The target was a helix-turn-helix transcriptional regulator from Steroidobacteraceae.

Its sequence: MSTIRAESKRYFAALGAHICQLRKARGMTQAELSRAIGVSQQAVFAYELGERRVSVLILARVAKVFAMPVEQLIGMARPVHDRKRRVSHRAIRHAERLMALSKTQQRFVVRILDLLEDRSAAGK

The starting nanobody, numbered sequentially along its chain: QVQLVESGGGLVQVGGSLRLSCVVSGSDFSFILMGWYRQAPGKRREMVADIFNTGTLFYAGSVKGRFTISRDNAKKTSYLQMNNVKPEDTGVYYCRLLRGRDYWGQGTQVTVSS

Backbone model:
């Protein structure tokens, strides 16, 4: 059984690695990301290594720089031992399509998912 | 395909003002970073001012308080307002756009004369 501290360490290591990958994919240096989010370059280095926890405020700024919702950014991070549950790039693309819909349309899609998940249960 | 067209460079007297413009063409006006860089003879190209897609602005210490970066999204244009110019501001000024990769303008010469 992992403790909360051990889980937190694994999570921020995974999140840091994903931030590094996303930053590089966008052609940004650590210095540029640090300026965009208002922290030192040393802080970005530490975040990407998982040696410093990313505050909610900084995470929101990172998500804004990468032009993605914060929930998508945190949903891409997972502990290394949970790799099989990693959200694929295709799943991320579909999630983005869902978020572009109206709230009413989103609720409709969720109700379809609920229906499909309940097919084997007694009742409708 | 993405092209940057700079204008506004030229000769300016010490203490004067100059406004540089950079028009982006070839696609929509999306970016992670849009900035102005400069290179003096015999020196490395240095950042002067950046504007990020978050709205955050950043200036080199040597120009803070004197230069202002801004943008007009409708015109797809970035501006660098240069006030109280000094001889050390002399150089070639480049517009930069970061959008998956770097795009650079051809540069515009700014010469500060005493």
């Amino acid at each position: 059984m992992s403790t909360i501290r051990a889980e937190s360490k694994r999570y921020f290591a995974a999140l840091g690695a994903h931030i590094c990958q996303l930053r590089k994919a966008r052609g940004m240096t650590q210095a540029e990301l640090s300026r965009a989010i208002g922290v030192s370059q040393q802080a970005v280095f530490a975040y990407e290594l998982g040696e410093r926890r990313v505050s909610v405020l900084i995470l929101a700024r990172v998500a804004k720089v990468f032009a993605m919702p914060v929930e998508q950014l945190i949903g891409m991070a997972r502990p290394v031992h949970d790799r099989k549950r990693r959200v694929s790039h295709r799943a991320i693309r579909h999630a983005e399509r869902l978020m572009a819909l109206s709230k009413t349309q989103q609720r409709f899609v969720v109700r379809i998912l609920d229906l499909l998940e309940d097919r084997s249960a007694a009742g409708k | 395909q993405v092209q940057l067209v700079e204008s506004g460079g030229g000769l300016v007297q010490v203490g004067g003002s100059l406004r540089l413009s950079c028009v982006v063409s070839g696609s929509d006006f999306s970016f992670i970073l849009m900035g102005w860089y400069r290179q003096a003879p015999g020196k490395r190209r240095e950042m002067v001012a950046d504007i990020f897609n978050t709205g955050t602005l950043f200036y080199a210490g040597s120009v803070k308080g004197r230069f202002t970066i801004s943008r007009d999204n409708a015109k797809k244009t970035s501006y660098l307002q240069m006030n109280n110019v000094k001889p050390e501001d002399t150089g070639v000024y480049y517009c930069r756009l970061l959008r998956g990769r770097d795009y650079w303008g051809q540069g515009t010469q700014v010469t500060v004369s005493s």

Every structure and binding outcome here was predicted by computer, and none was measured.

The first trial made two substitutions in the binder's CDR2, T56R and F58N. Per the model, they greatly enhanced recognition of the target. Thr56 had hydrogen-bonded to the backbone of target Ala36. The longer Arg56 lost that bond and lay against target Ala36 and Ile37, despite the nearby positive charge of target Arg61. Asn58 touched target Arg35, as the phenylalanine had. Arginine's reach may have helped, but the two effects were not separated. This design became the parent, the best so far and the base for further substitutions.

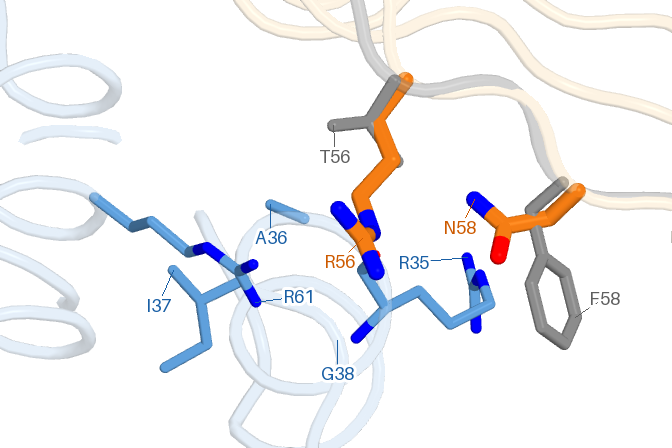
T56R and F58N near target Arg35, Ala36, Ile37 and Arg61, with old side chains gray, new ones orange and target residues blue. The close-ups each come from a single predicted structure, whose polar contacts are dashed; the text follows the consensus of the predictions, so the two can differ.

The second trial, F52Q with N53F in CDR2, was a large loss for predicted binding. In the parent, Phe52 rested against target Met28, Glu32, Arg35 and Ala36, and Asn53 hydrogen-bonded to the backbone of target Val65. The variant could not be placed reliably on the target. Giving up the aromatic ring, the small hydrogen-bonding amide or both may have been responsible.

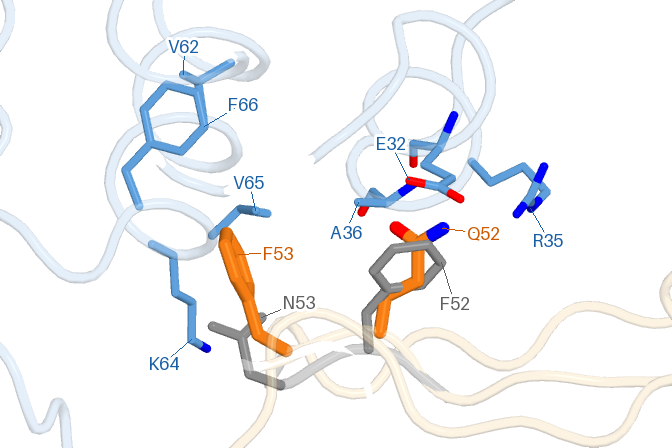
F52Q and N53F, with target Glu32, Arg35, Ala36 and Val65.

T54Y in CDR2 and G100D in CDR3, when placed in the parent, shifted modelled binding unfavorably. Tyr54 kept threonine's contacts with target Lys64 and Val65 and added a hydrogen bond to the backbone of target Ala36. Gly100 had grazed target Arg26 and Gly27, whereas Asp100 made no lasting contact, and binder Phe52 lost touch with target Glu32. A new hydrogen bond, then, did not guarantee a better design.

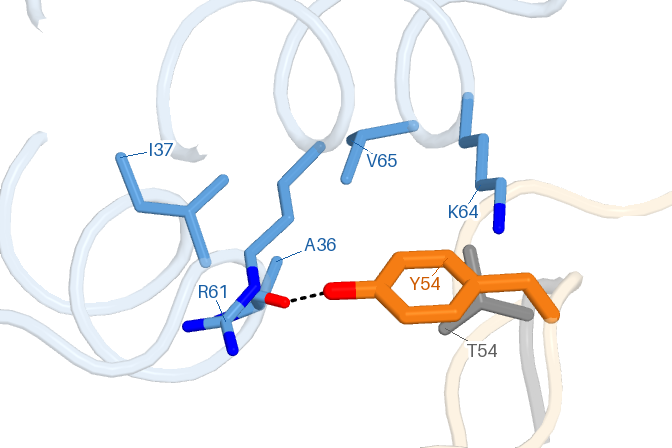
T54Y beside target Ala36, Lys64 and Val65.

The fourth trial combined R56I with L98I in CDR3, and as a result predicted affinity decreased sharply. The parent's Arg56 had lain on target Ala36 and Ile37, and its Leu98 on Gly27 in a target loop. Isoleucine branches closer to the backbone than either residue and may have fitted poorly, though there was no trustworthy complex to inspect.

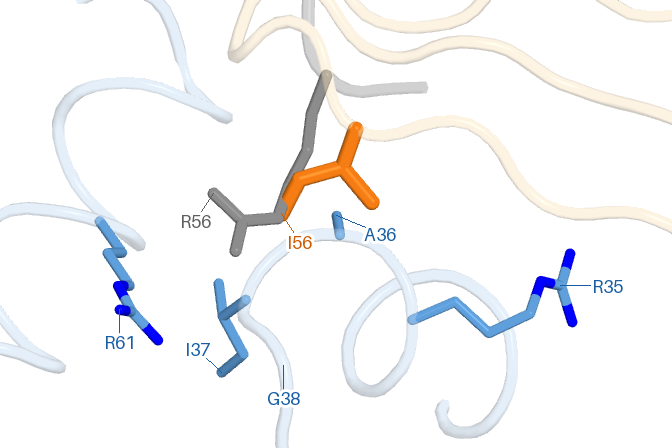
R56I beside target Ala36, Ile37 and Arg61.

Edited by F52M and R56T, the binder was expected to bind much less strongly. A flexible methionine replaced the ring that had covered target Glu32, Arg35 and Ala36 along a helix, while position 56 returned to its original short threonine. No convincing arrangement of the two proteins emerged, and either substitution could have contributed.

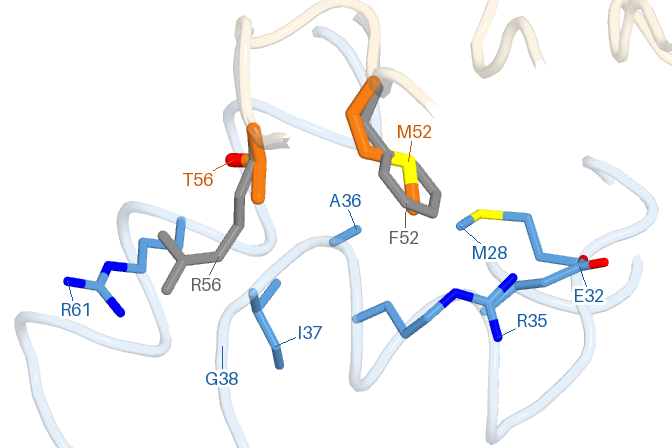
F52M and R56T, with target Met28, Glu32, Arg35, Ala36 and Ile37.

In the sixth trial, F52P alone was a strongly affinity-reducing change in the modelled complex. The variant had no dependable placement, and here the loss belonged to one position. Proline presumably could not cover the target helix as phenylalanine had, and its constrained backbone may also have distorted CDR2.

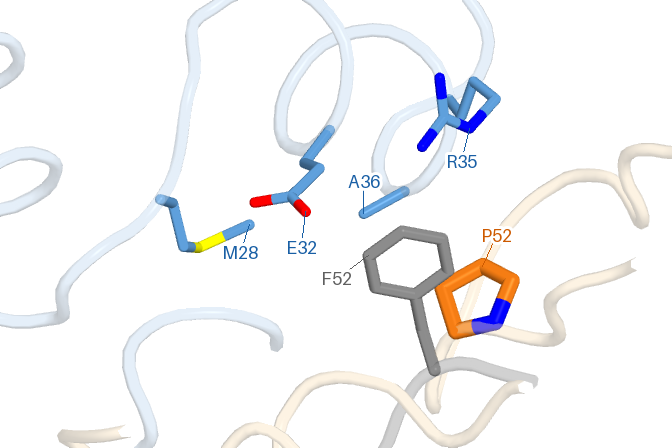
F52P facing target Met28, Glu32, Arg35 and Ala36.

Next came R56Y with G100L, which, per the model, severely impaired recognition of the target. A rigid ring replaced the flexible arginine beside target Ala36 and Ile37, and leucine added bulk where glycine had skimmed target Arg26 and Gly27. The new contacts were too uncertain to say which mattered.

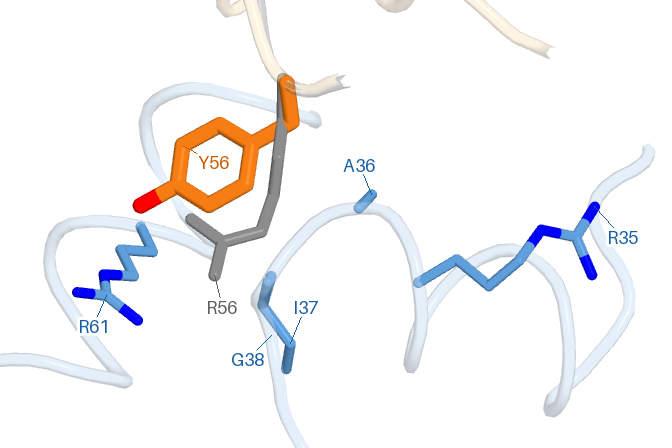
R56Y near target Ala36, Ile37 and Arg61.

The eighth trial, R56I by itself, was a loss for computed binding. Ile56 still touched target Ile37 but no longer Ala36, and binder Arg96 now sat near the like-charged target Arg35. The shorter side chain seemed to cover less of this patch. Because the fourth trial had fared much worse against the same parent, L98I had probably added damage there.

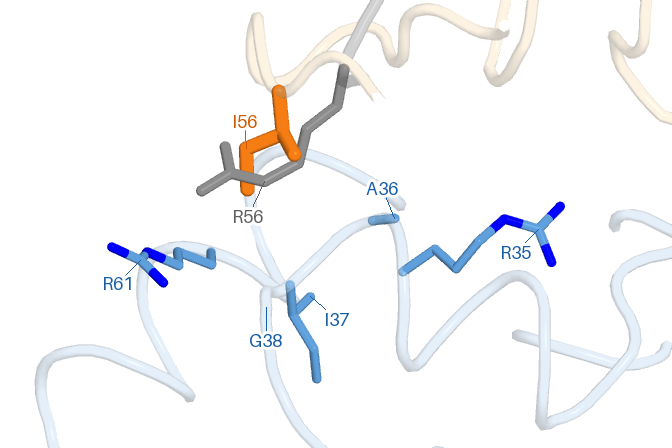
R56I, with target Arg35, Ala36, Ile37 and Arg61.

D50E in CDR2, when placed in the parent, shifted predicted binding favorably. Glu50 preserved aspartate's salt bridge to target Arg35, although it came close to the negatively charged target Glu32. Elsewhere, binder Asn53 gained a hydrogen bond to the backbone of target Lys64 and contact with target Val65, while binder Arg56 reached target Gly38. The extra methylene may have let the loop settle while keeping the charges paired. This design became the parent.

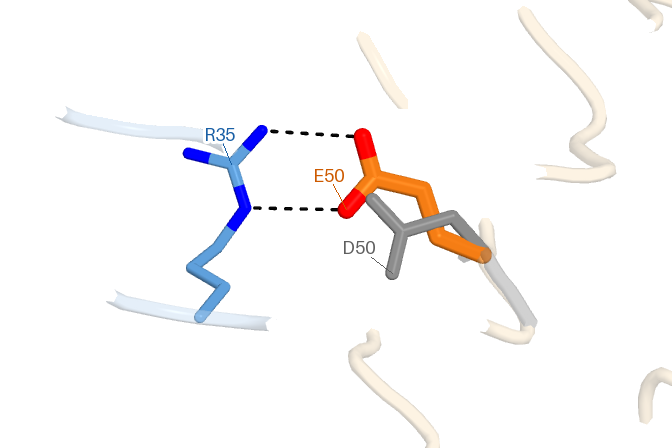
D50E opposite target Arg35.

The tenth trial made D28L in CDR1, and as a result computed affinity fell steeply. Binder Asp28 had made no persistent contact with the target, and the leucine variant could not be positioned with confidence. The contacts did not explain this result.

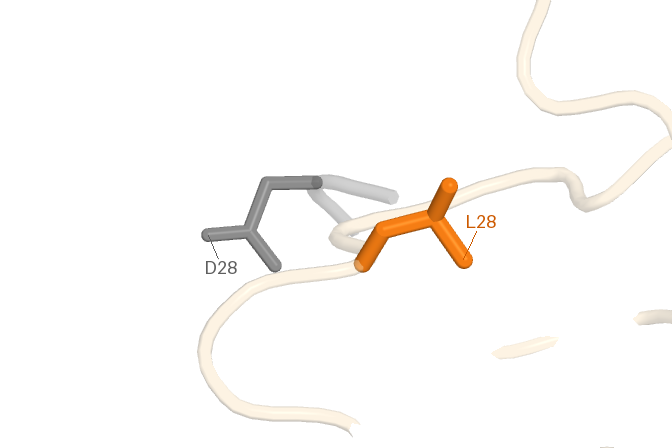
D28L on the binder, with no target residue near enough to be drawn.

With F52Y and L98I, the binder was predicted to bind far less strongly. Tyr52 touched target Glu32, Arg35 and Ala36, just as Phe52 had, while position 98 exchanged target Gly27 for Arg26. Binder Ile32 also gained contact with target Val65, and binder Thr54 with target Ala36, without rescuing the design. Suspicion again fell on L98I, but tyrosine's added hydroxyl could not be cleared.

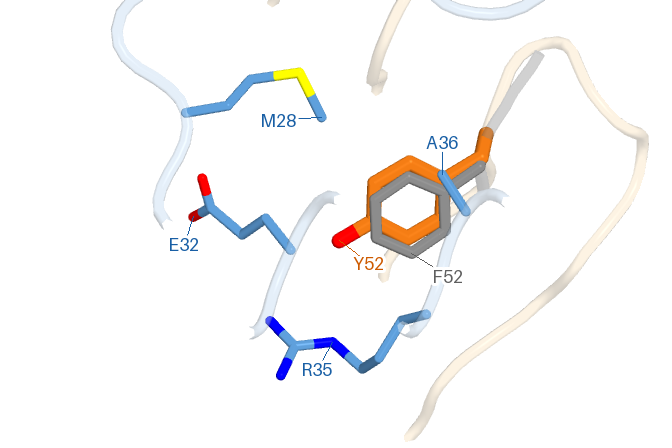
F52Y beside target Met28, Glu32, Arg35 and Ala36.

The twelfth trial changed all three CDRs, with M34V, N58Y and D102S. In the modelled complex, this was an affinity-enhancing change. Binder positions 34 and 102 had no stable target contact before or after. Tyr58 lay against target Arg35, as Asn58 had, and an aromatic ring plausibly offered the arginine a broader surface, though no trial isolated it.

The gain came even as binder Phe52 lost contact with target Glu32, and binder Asn53 and Thr54 lost hydrogen bonds to the backbones of target Lys64 and Ala36, respectively. All three substitutions were carried into the new parent.

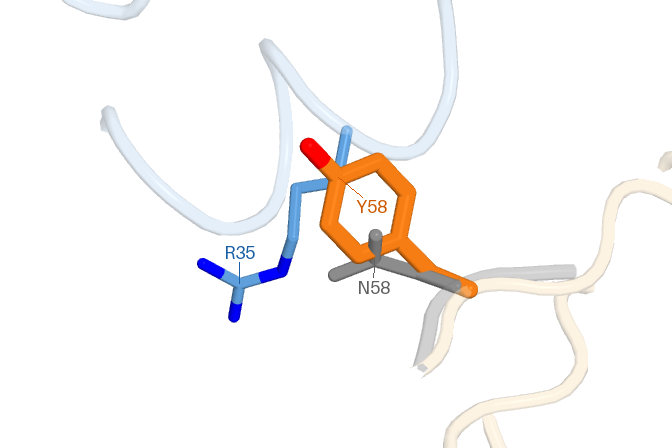
N58Y next to target Arg35.

Then came N53S with R56F. Per the model, the pair greatly impaired recognition of the target. Asn53 had hydrogen-bonded to the backbone of target Val65, but Ser53, perhaps too short, only brushed target Lys64 and Val65. Phe56 met target Ile37, Gly38 and Arg61 in place of Ala36. Binder Thr54 and Tyr58 gained hydrogen bonds to the target backbone, yet binder Leu33, Thr54 and Leu98 parted from target Glu32, Val65 and Met28, respectively. The interface appeared to have shifted at the expense of its existing packing.

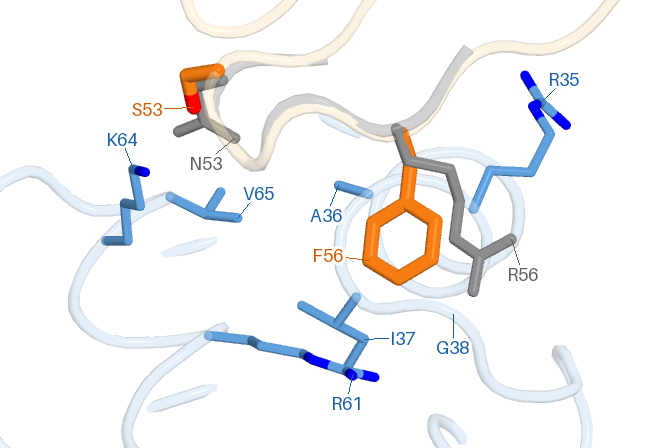
N53S and R56F, with target Ile37, Gly38, Arg61, Lys64 and Val65.

The fourteenth trial, E50D with N53F, was a heavy loss for predicted binding, and left the binder's placement unresolved. It undid the helpful lengthening opposite target Arg35, and it replaced the amide at target Val65 with a bulky ring unable to make the same hydrogen bond. Since earlier parents had tolerated Asp50, Phe53 seemed the likelier source of so large a drop.

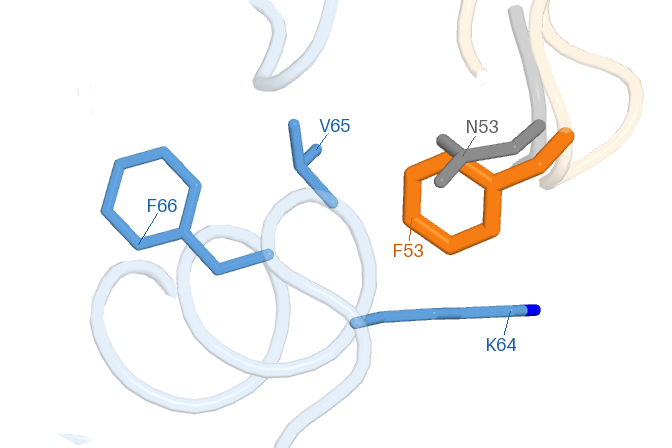
N53F near target Lys64, Val65 and Phe66.

R96E in CDR3, when introduced into the parent, shifted modelled binding very unfavorably. Arg96 had formed a salt bridge with target Glu32, and the variant yielded no reliable complex. Reversing the charge would have set one carboxylate against another, so this single substitution most likely turned attraction into repulsion.

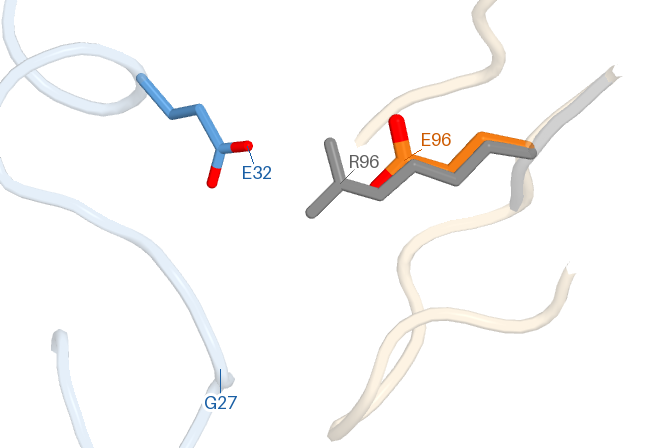
R96E, with target Gly27 and Glu32.

The sixteenth trial paired R56W with Y58Q, and as a result predicted affinity dropped greatly. Where Arg56 had rested on target Ala36, the bulky Trp56 made only glancing contact. Gln58 still met target Arg35, though without tyrosine's ring, and binder Leu33 lost contact with target Glu32. Size alone did not seem to satisfy position 56, but the blame could not be divided.

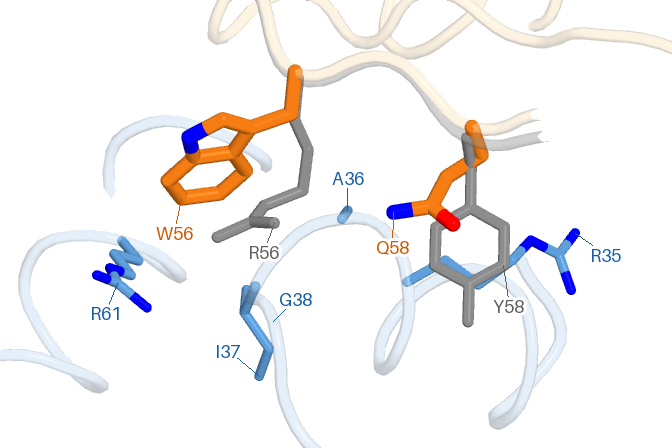
R56W and Y58Q beside target Arg35, Ala36 and Arg61.

Edited by E50D and F52E, the binder was expected to hold the target far more weakly. The parent's Glu50 had paired with target Arg35, and its Phe52 had covered target Arg35 and Ala36. Another acid might have seemed a good partner for that arginine, but no credible complex resulted. Lost aromatic packing, repulsion from target Glu32 and the shorter acid at position 50 were all possible causes.

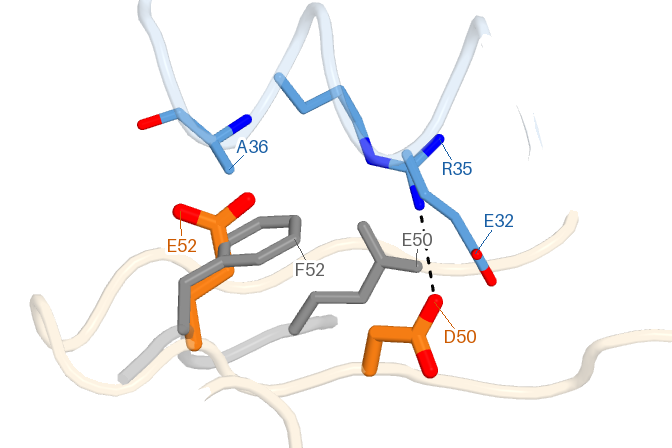
E50D and F52E facing target Glu32, Arg35 and Ala36.

In the eighteenth trial, N53M with R99N was a strongly affinity-reducing change in the computed complex. Met53 made no consistent target contact, giving up both asparagine's packing and its backbone hydrogen bond at target Val65. Position 99, in CDR3, had no regular partner with either residue. Binder Arg56 was no longer close to target Arg61, but any relief from repulsion was insufficient. The contacts pointed to position 53, without excluding an indirect effect of R99N.

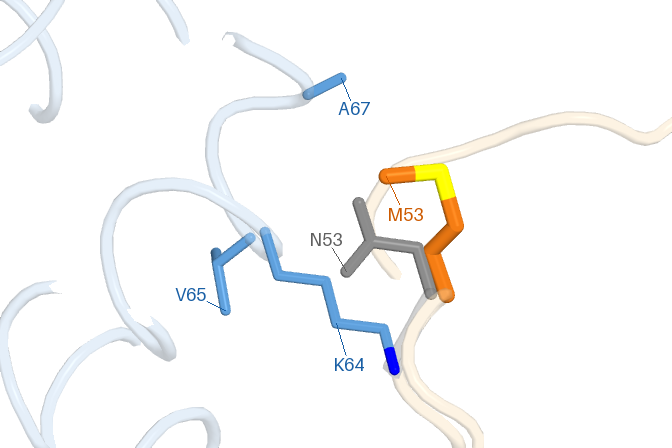
N53M near target Lys64, Val65 and Ala67.

The nineteenth trial brought together D28S, F52V and T54N, which, per the model, badly impaired recognition of the target. In the parent, Phe52 lay on target Arg35 and Ala36, Thr54 lay on target Lys64 and Val65, and Asp28 had no stable target contact. The variant's contacts could not be established. Valine may have been too small to replace the ring, but binder position 28 had also proved sensitive on its own.

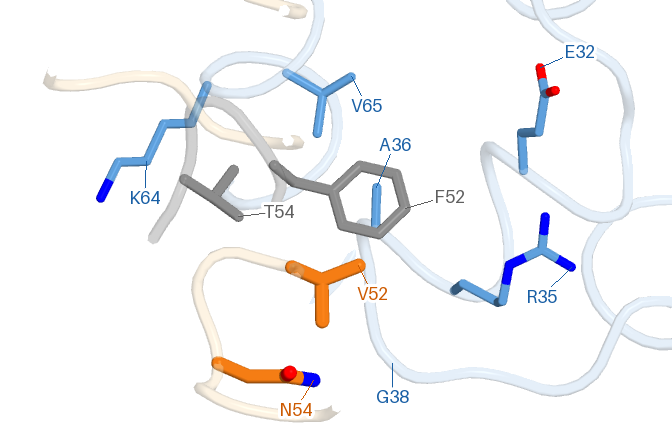
F52V and T54N, with target Arg35, Ala36, Lys64 and Val65.

The best design overall was therefore the one from the twelfth trial, carrying M34V, D50E, T56R, F58Y and D102S relative to the start. It was predicted to bind far better than the starting nanobody, with moderate confidence in the modelled interface.

Its sequence: QVQLVESGGGLVQVGGSLRLSCVVSGSDFSFILVGWYRQAPGKRREMVAEIFNTGRLYYAGSVKGRFTISRDNAKKTSYLQMNNVKPEDTGVYYCRLLRGRSYWGQGTQVTVSS

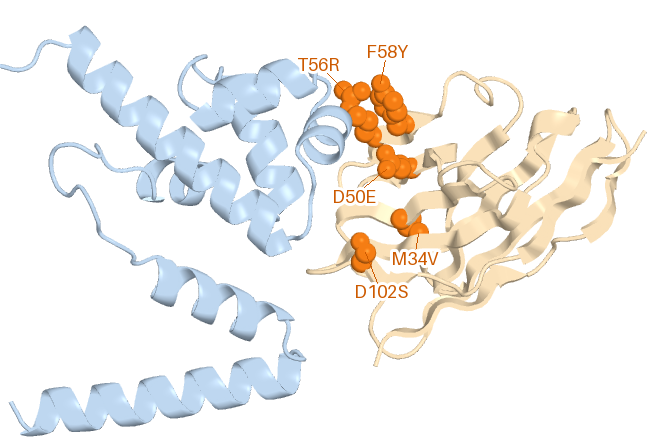
The whole final complex, with the target pale blue, the binder pale orange and side chains that differ from the start as orange spheres.

So what did this target want from a binder? The predictions favored complementary charges for two of its helical residues: binder Arg96 against target Glu32, and an acid at binder position 50, preferably glutamate, against target Arg35. They also favored phenylalanine at position 52 over target Arg35 and Ala36, asparagine at 53 bonded to the backbone of target Val65, and a long, flexible arginine at 56 along target Ala36. Tyrosine at 58 appeared to suit target Arg35, although the evidence at both 53 and 58 came only from combined substitutions. Around this core, binder Ile32 and Leu98 covered the target's stretch from Arg26 to Met28, Leu33 met target Glu32, and Thr54 met target Lys64 and Val65.

The predictions argued most directly against reversing the charge at binder position 96, and against proline at 52, isoleucine at 56 and leucine at 28, even though Asp28 made no steady contact. Every variant that replaced the binder's Phe52, Asn53, Thr54, Arg56, Leu98 or Gly100 also fared worse, mostly in combinations that left the cause uncertain. The favored designs kept both salt bridges and most of the packing around them, even with a like charge nearby, while added contacts alone were no assurance of better predicted binding.